# Design review: a nanobody against a bacterial ACP domain

The target is a bacterial phosphopantetheine binding ACP domain-containing protein.

Target sequence: MTQTTYTAANISRIIKNYIIQEFMYDRVATDLTIDTLLIEEGIIDSMGIFRLITFLEEQFGFTIKPEEVVLESFETITAITGLVKTHLT

Starting nanobody, numbered sequentially along the chain: EVQLVESGGGLVQPGGSLRLSCAASGRSVSDLTVGWFRQAPGQEREFVALINGNTGITDYSDSAKGRFTISRDNAKNTVYLQMNSLKPEDTGVYFCAAVDTENIKRIYWGQGTQVTVSS

Structure prediction before any mutation:
């Protein structure tokens, strides 16, 4: 049986909603897009990275490998979605 | 470059206490954000506690609040997790992990230390 309940769009929406709720609840005026530079814009910091990793593992049911936690994997929602997809196929 | 070694795990009765240590080498804990995570057999890894080594700001999971305290000792280059009022559901392998607070490039993980809470 193939798990097919997650599309890229669904994954991105889930991640975007989490980021808004957890990291932007205190009034960022700029709209968040899937290409917003999360770390450079200060939306996610060093403590936020750990909370994001915990969320992804719990939400999608996989374990992120240490070598996968690099800037390029977490700098945008698009990149994070790509990382998640590699674990769900 | 950064190496993390956990210690202090063991067998303890419910209601007991343990202090876990995460000894860092290669970099000062004052430059790292360090976290504790745990994993029971057949379960997903669970966040426990975080400390920003630069600012001292901490964060805790709901299951840890009021029972566990994360702290650091810069002279020993070590981060601690004091665990009080332990319960059987706290059983698992406890891992520390760290990332550079100013340059997020990779996460460093320890190998884990076993905590067993049982009568």
């Amino acid at each position: 049986m193939t798990q097919t309940t997650y599309t890229a769009a669904n994954i991105s929406r889930i991640i975007k909603n989490y980021i808004i709720q957890e990291f932007m609840y205190d009034r960022v005026a700029t709209d968040l897009t899937i290409d917003t530079l999360l770390i450079e814009e200060g939306i996610i910091d060093s403590m936020g990275i750990f909370r994001l990793i915990t969320f992804l593992e719990e939400q999608f049911g996989f374990t992120i490998k240490p070598e996968e936690v690099v800037l390029e994997s977490f700098e945008t929602i698009t990149a994070i979605t790509g990382l998640v997809k590699t674990h769900l196929t | 470059e950064v190496q993390l070694v956990e210690s202090g795990g063991g067998l303890v009765q419910p209601g007991g206490s343990l202090r876990l240590s995460c000894a860092a080498s290669g970099r000062s804990v004052s430059d790292l954000t360090v976290g504790w995570f745990r994993q029971a057999p057949g379960q997903e890894r669970e966040f426990v506690a975080l400390i920003n080594g630069n600012t001292g700001i901490t964060d805790y999971s709901d299951s840890a609040k009021g029972r566990f305290t994360i702290s650091r000792d810069n002279a020993k280059n070590t981060v601690y997790l004091q665990m009080n009022s332990l319960k059987p559901e706290d059983t698992g392998v406890y891992f520390c992990a760290a990332v550079d607070t100013e340059n997020i490039k990779r996460i460093y993980w320890g190998q884990g230390t076993q905590v067993t809470v049982s009568s």

Every structure and binding outcome here comes from computation rather than experiment.

1. In simulations of the complex, the mutant with methionine in place of the binder's Ile104 is predicted to bind about as favorably as the starting design, which remains the incumbent. In CDR3, Ile104 rests against target Ile39, Asp45, Ser46 and Ile49. Methionine keeps all but Ile49, suggesting that a flexible hydrophobic side chain of similar size serves equally well.

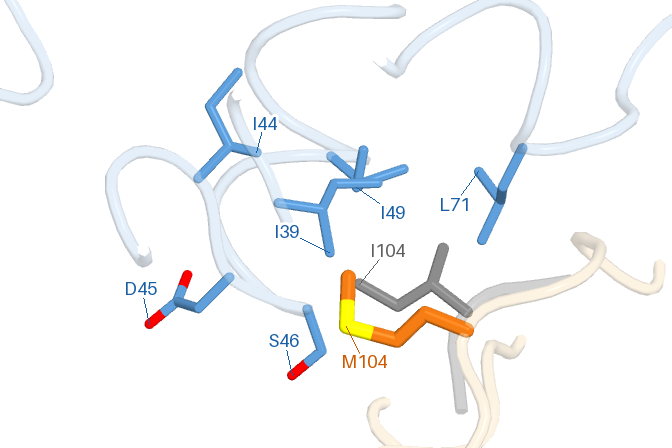
Methionine in place of Ile104, with the old side chain gray, the new one orange and target residues, including Ile39, Asp45, Ser46 and Ile49, blue. Only one of the repeated predictions is pictured each time, with dashes for its possible hydrogen bonds; a bond that most other predictions lack is treated as absent in the text.

2. Putting arginine in place of Lys105 and glutamate in place of Arg106 makes no appreciable difference to predicted binding. Both CDR3 positions only graze the target: 105 near Val70 and Leu71, having lost a faint contact with Val69, and 106 near Val69 throughout. Such marginal placement may explain why even a charge reversal is tolerated. The incumbent stays.

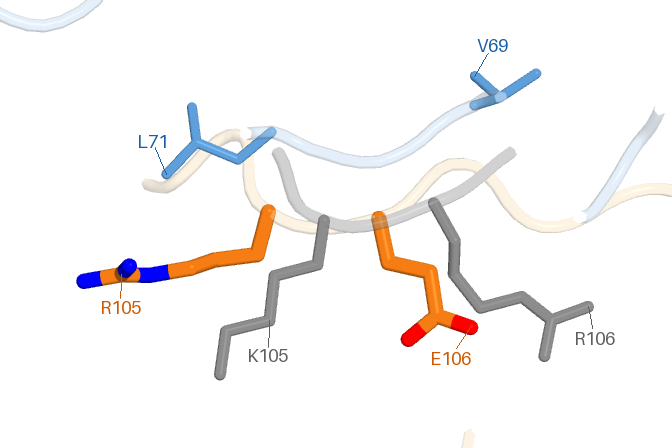
Arginine in place of Lys105 and glutamate in place of Arg106, with target Val69 and Leu71.

3. Leucine in place of Asn52 gives what is predicted to be a far worse binder, and is dropped. This CDR2 asparagine lies against target Met47. Leucine might seem a natural partner for methionine, yet the mutant cannot be placed reliably on the target. Asparagine's polar amide may support the loop's shape, but the contacts do not explain so large a loss.

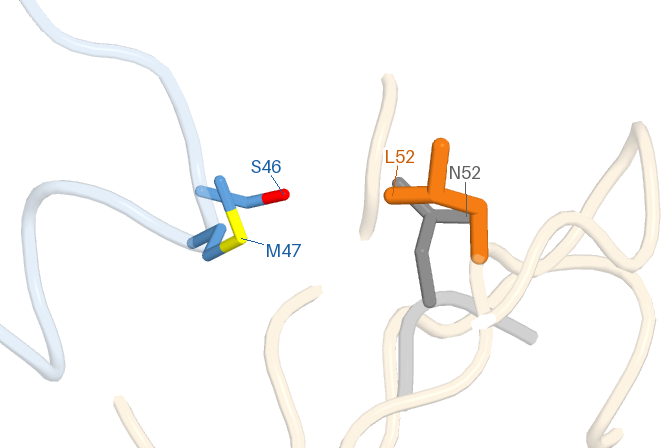
Leucine in place of Asn52, with target Ser46 and Met47.

4. Once alanine is introduced in place of Ile57, the modelled interaction persists essentially unaltered. Either side chain at this CDR2 position only brushes target Met47, so isoleucine's extra bulk appears to contribute little here. The incumbent keeps Ile57.

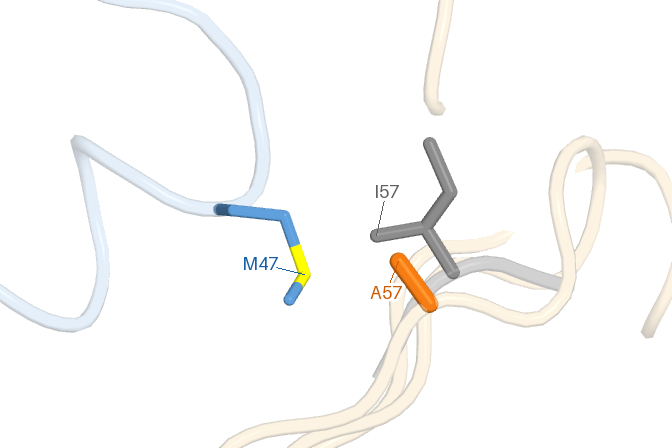
Alanine in place of Ile57, with target Met47.

5. The mutant with arginine in place of Thr33 is compared with the incumbent, and its computed binding is far worse. In CDR1, Thr33 hydrogen-bonds to target Ser46 and nestles against Ser46, Met47 and Phe50. The mutant has no dependable bound arrangement and is discarded. A long, charged side chain probably neither fits this partly hydrophobic spot nor reproduces the hydrogen bond.

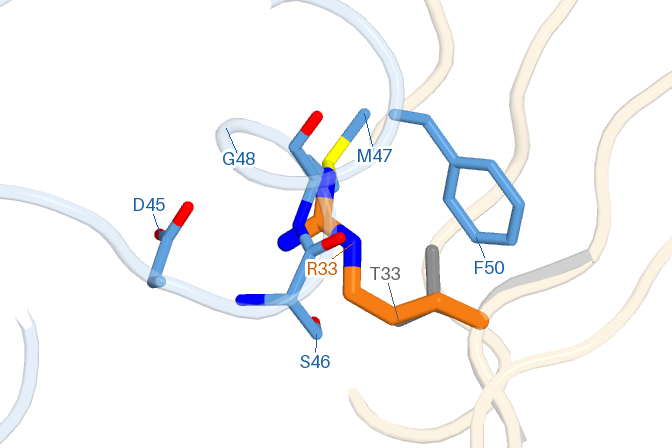
Arginine in place of Thr33, laid onto the earlier design's pose, with target Ser46, Met47 and Phe50.

6. With tryptophan in place of Leu50 and tyrosine in place of Asp59, the nanobody is predicted to bind less favorably, and the incumbent stands. In CDR2, Leu50 contacts target Met47 and Phe50, while Asp59 forms a salt bridge with target Arg51. How the mutant sits is uncertain. Crowding by tryptophan and loss of the negative charge are both plausible causes.

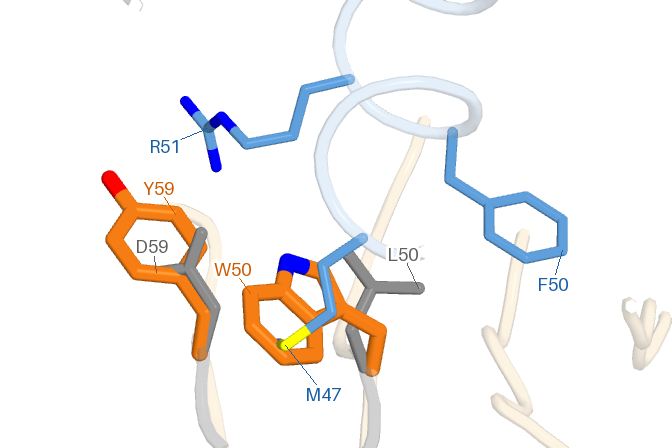
Tryptophan in place of Leu50 and tyrosine in place of Asp59, laid onto the earlier design's pose, with target Met47, Phe50 and Arg51.

7. Tyrosine in place of Asn52 makes predicted binding weaker and is not kept. Whereas asparagine meets target Met47, the mutant yields no trustworthy complex from which to read contacts. Since an aromatic ring and an aliphatic chain both fall short, the position may need asparagine's combination of small size and polarity.

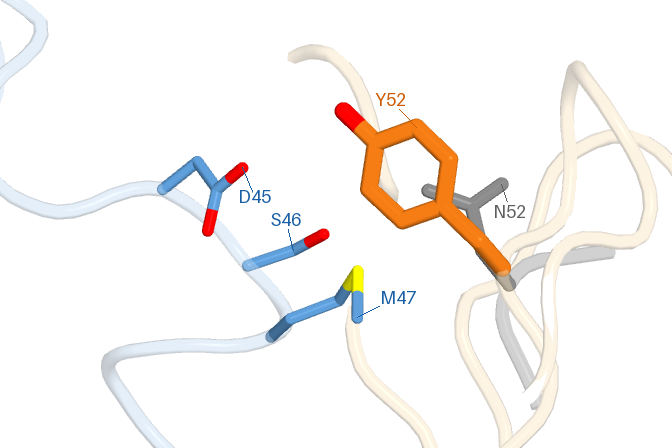
Tyrosine in place of Asn52, with target Asp45, Ser46 and Met47.

8. Phenylalanine in place of Leu50, together with arginine in place of Asn52, is expected to give a worse binder. The original residues both touch target Met47, and leucine also reaches target Phe50. The mutant finds no well-defined binding mode, perhaps because CDR2 has little room for larger side chains there. Neither mutation can be blamed alone, and neither is retained.

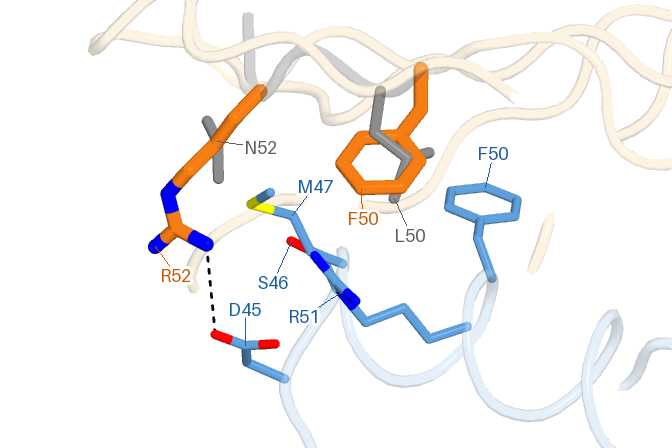
Phenylalanine in place of Leu50 and arginine in place of Asn52, with target Asp45, Met47 and Phe50.

9. Once glutamate stands in place of Asp59 and leucine in place of Ile104, the modelled interaction weakens. Glutamate keeps the charge but is one carbon longer, and the salt bridge to target Arg51 dwindles to a glancing contact. Leucine retains target Ile39, Asp45 and Ser46 but loses Ile49. Methionine loses that same contact without cost, which casts suspicion on the salt bridge, though the mutations are not separated. The incumbent holds.

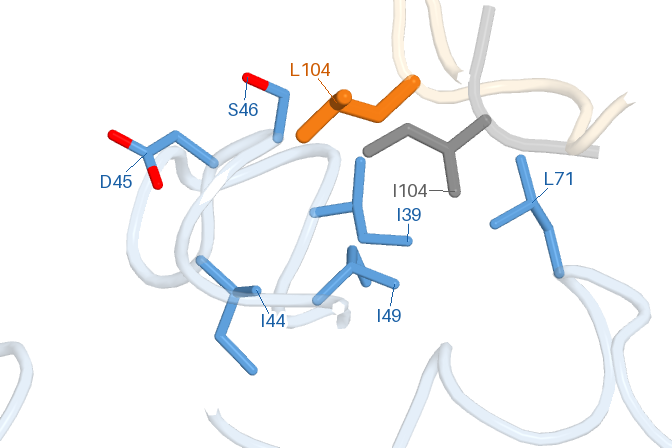
Leucine in place of Ile104, with target Ile39, Asp45, Ser46 and Ile49.

10. Set against the incumbent, the mutant with phenylalanine in place of Ala97 and asparagine in place of Ile107 is predicted to bind worse. Both original CDR3 residues lean on target Phe50, and Ile107 also meets target Val69. The mutant's placement is unresolved, and it is set aside. A rigid ring at 97 may crowd the site, a polar amide at 107 may suit its hydrophobic surroundings poorly, or both.

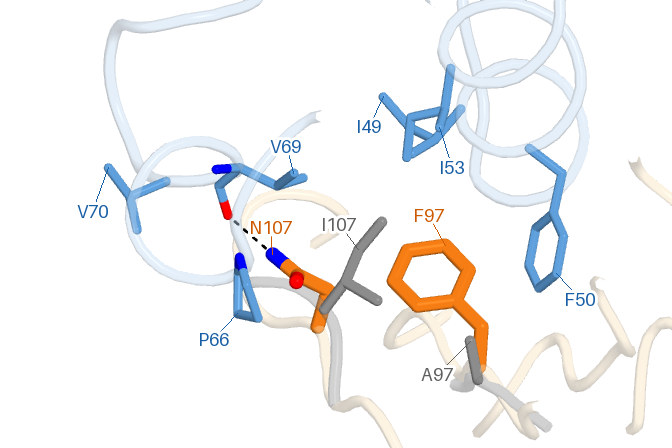
Phenylalanine in place of Ala97 and asparagine in place of Ile107, with target Ile49, Phe50, Ile53 and Val69.

11. In simulations, the mutant with methionine in place of Ala97 and phenylalanine in place of Ile107 is predicted to bind more favorably, and it becomes the incumbent. Met97 keeps target Phe50 and extends to Ile53 on the same helix. Phe107 gives up target Phe50, keeps Val69 and adds Ile49 and Val70. Elsewhere, binder Arg45 gains target Thr63 and binder Trp109 gains target Val69, while binder Val99 loses target Phe50. Fuller coverage of this hydrophobic surface probably explains the gain, which belongs to the pair.

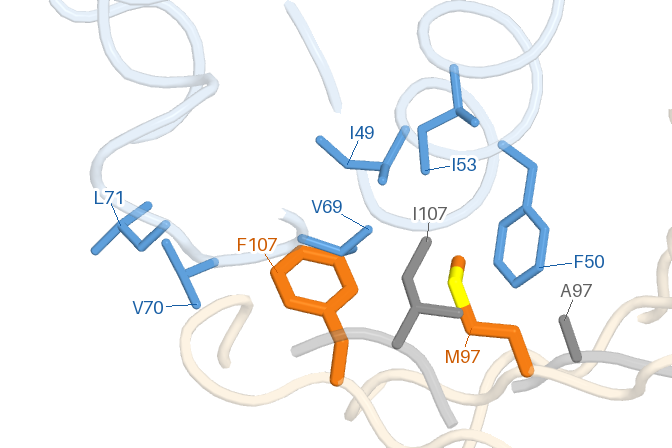
Methionine in place of Ala97 and phenylalanine in place of Ile107, with target Ile49, Phe50, Ile53, Val69 and Val70.

12. Alanine in place of Thr101 makes predicted binding stronger and is carried forward. Threonine at this CDR3 position only skims target Ser46, whereas alanine hydrogen-bonds to it through the backbone. The binder's framework Phe47 also gains contact with target Phe50. The smaller side chain plausibly lets the loop settle closer.

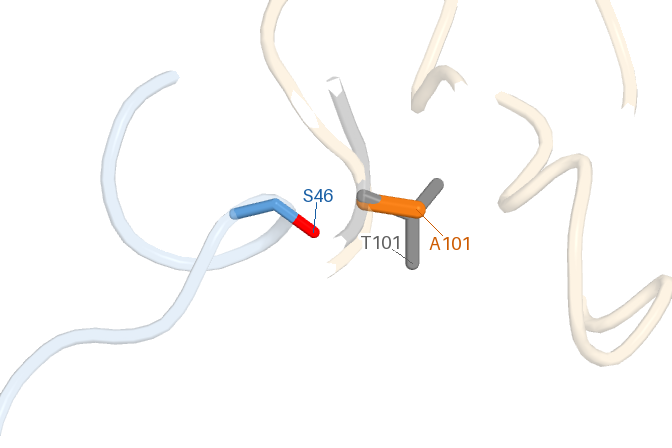
Alanine in place of Thr101, with target Ser46.

13. Threonine in place of Val99, with glutamate in place of Arg106, is predicted to yield a better binder, and both CDR3 mutations enter the incumbent. Thr99 lies against target Ser46 just as valine does, and neither residue at 106 holds a lasting target contact. Binder Tyr60, in the framework, gains a backbone hydrogen bond to target Arg51. A hydroxyl may suit the neighboring serine, but the local contacts do not explain the gain, and neither mutation is tested alone.

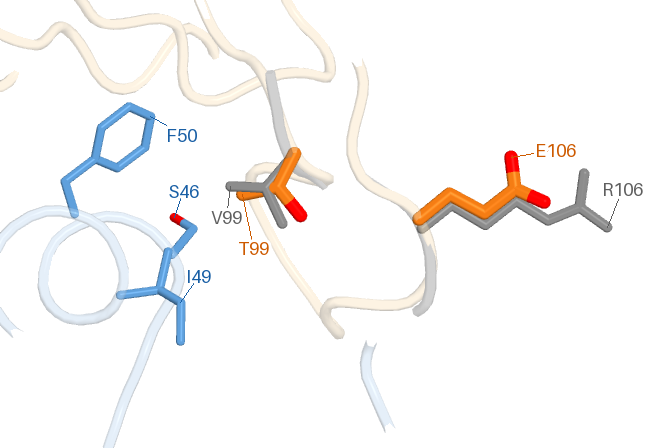
Threonine in place of Val99 and glutamate in place of Arg106, with target Ser46, Ile49 and Phe50.

14. Once serine is introduced in place of Thr55 and methionine in place of Ile104, the computed interaction stays much the same. Position 55, in CDR2, makes no consistent contact either way. The incumbent's Ile104 now touches only target Ile39, Asp45 and Ser46, and methionine adds Ile49 without evident benefit. Neither mutation is adopted.

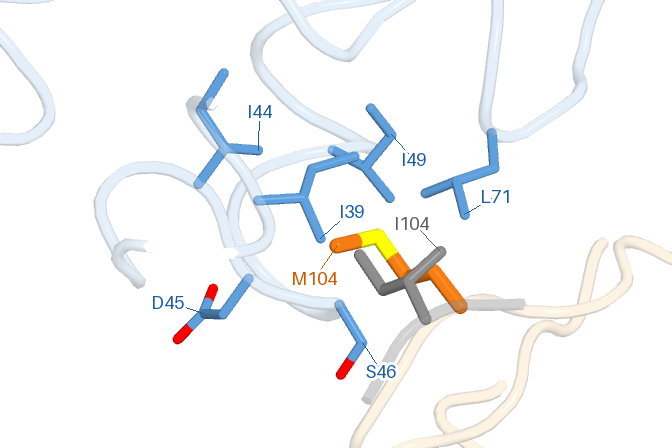
Methionine in place of Ile104, with target Ile39, Asp45, Ser46 and Ile49.

15. The mutant with isoleucine in place of Asn54 and methionine in place of Ile104 is weighed against the incumbent, and its predicted binding is roughly equivalent. Position 54, in CDR2, does not engage the target steadily before or after, and Met104 again adds target Ile49. Binder Glu46 also comes near target Glu58, a potentially repulsive pairing, although no net penalty appears. The incumbent is unchanged.

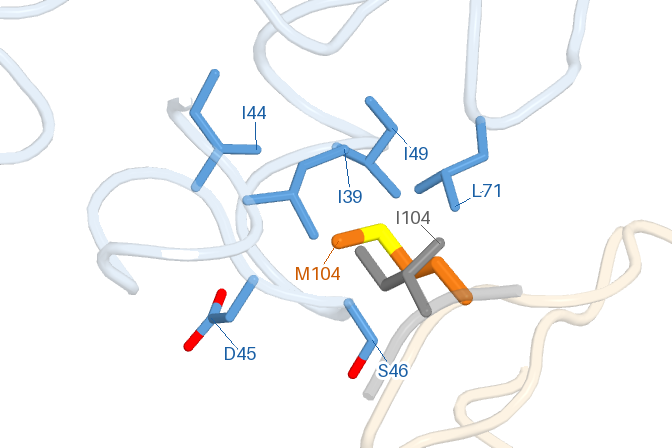
Methionine in place of Ile104, shown with target Ile39, Asp45, Ser46 and Ile49.

16. With methionine in place of Ile104 as its only mutation, the nanobody is expected to bind about as favorably as the incumbent. Methionine keeps target Ile39, Asp45 and Ser46 and adds Ile49. Whether it loses that contact, as in the first mutant, or gains it, the outcome is level, so the contact appears to matter little. Ile104 stays.

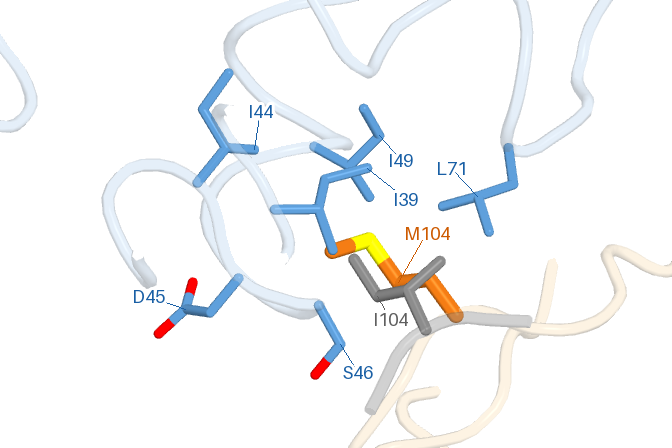
Methionine in place of Ile104, alongside target Ile39, Asp45, Ser46 and Ile49.

The best design is mutant 13, which has a confidently modelled interface and is predicted to bind far better than the start. It carries methionine in place of Ala97, threonine in place of Val99, alanine in place of Thr101, glutamate in place of Arg106 and phenylalanine in place of Ile107, all in CDR3.

Final sequence: EVQLVESGGGLVQPGGSLRLSCAASGRSVSDLTVGWFRQAPGQEREFVALINGNTGITDYSDSAKGRFTISRDNAKNTVYLQMNSLKPEDTGVYFCMATDAENIKEFYWGQGTQVTVSS

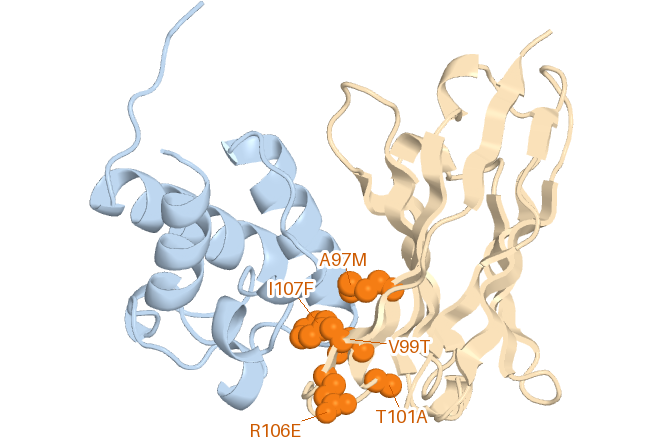
The whole final complex, with the target pale blue, the binder pale orange and the side chains that differ from the start as orange spheres.

The predictions favor broad hydrophobic coverage of the target's helical Ile49, Phe50 and Ile53 and its loop residues Pro66, Val69 and Val70. The binder supplies this through flexible Met97 paired with aromatic Phe107, supported by framework Phe37, Phe47 and Trp109. Around target Ser46, they favor small residues: Thr33 and Ala101 for their hydrogen bonds, with Thr99 alongside. Position 104 accepts isoleucine or methionine. Salt bridges run from binder Asp59 to target Arg51 and from binder Arg45 to target Glu57.

The predictions also favor keeping binder Leu50 and Asn52 against target Met47, since every mutant that alters either, or Asp59, fares worse, though only position 52 is tested alone. They argue against arginine at 33 and against phenylalanine at 97 combined with asparagine at 107, and they show no gain from the mutants altered at the peripheral positions 54, 55, 57 and 105.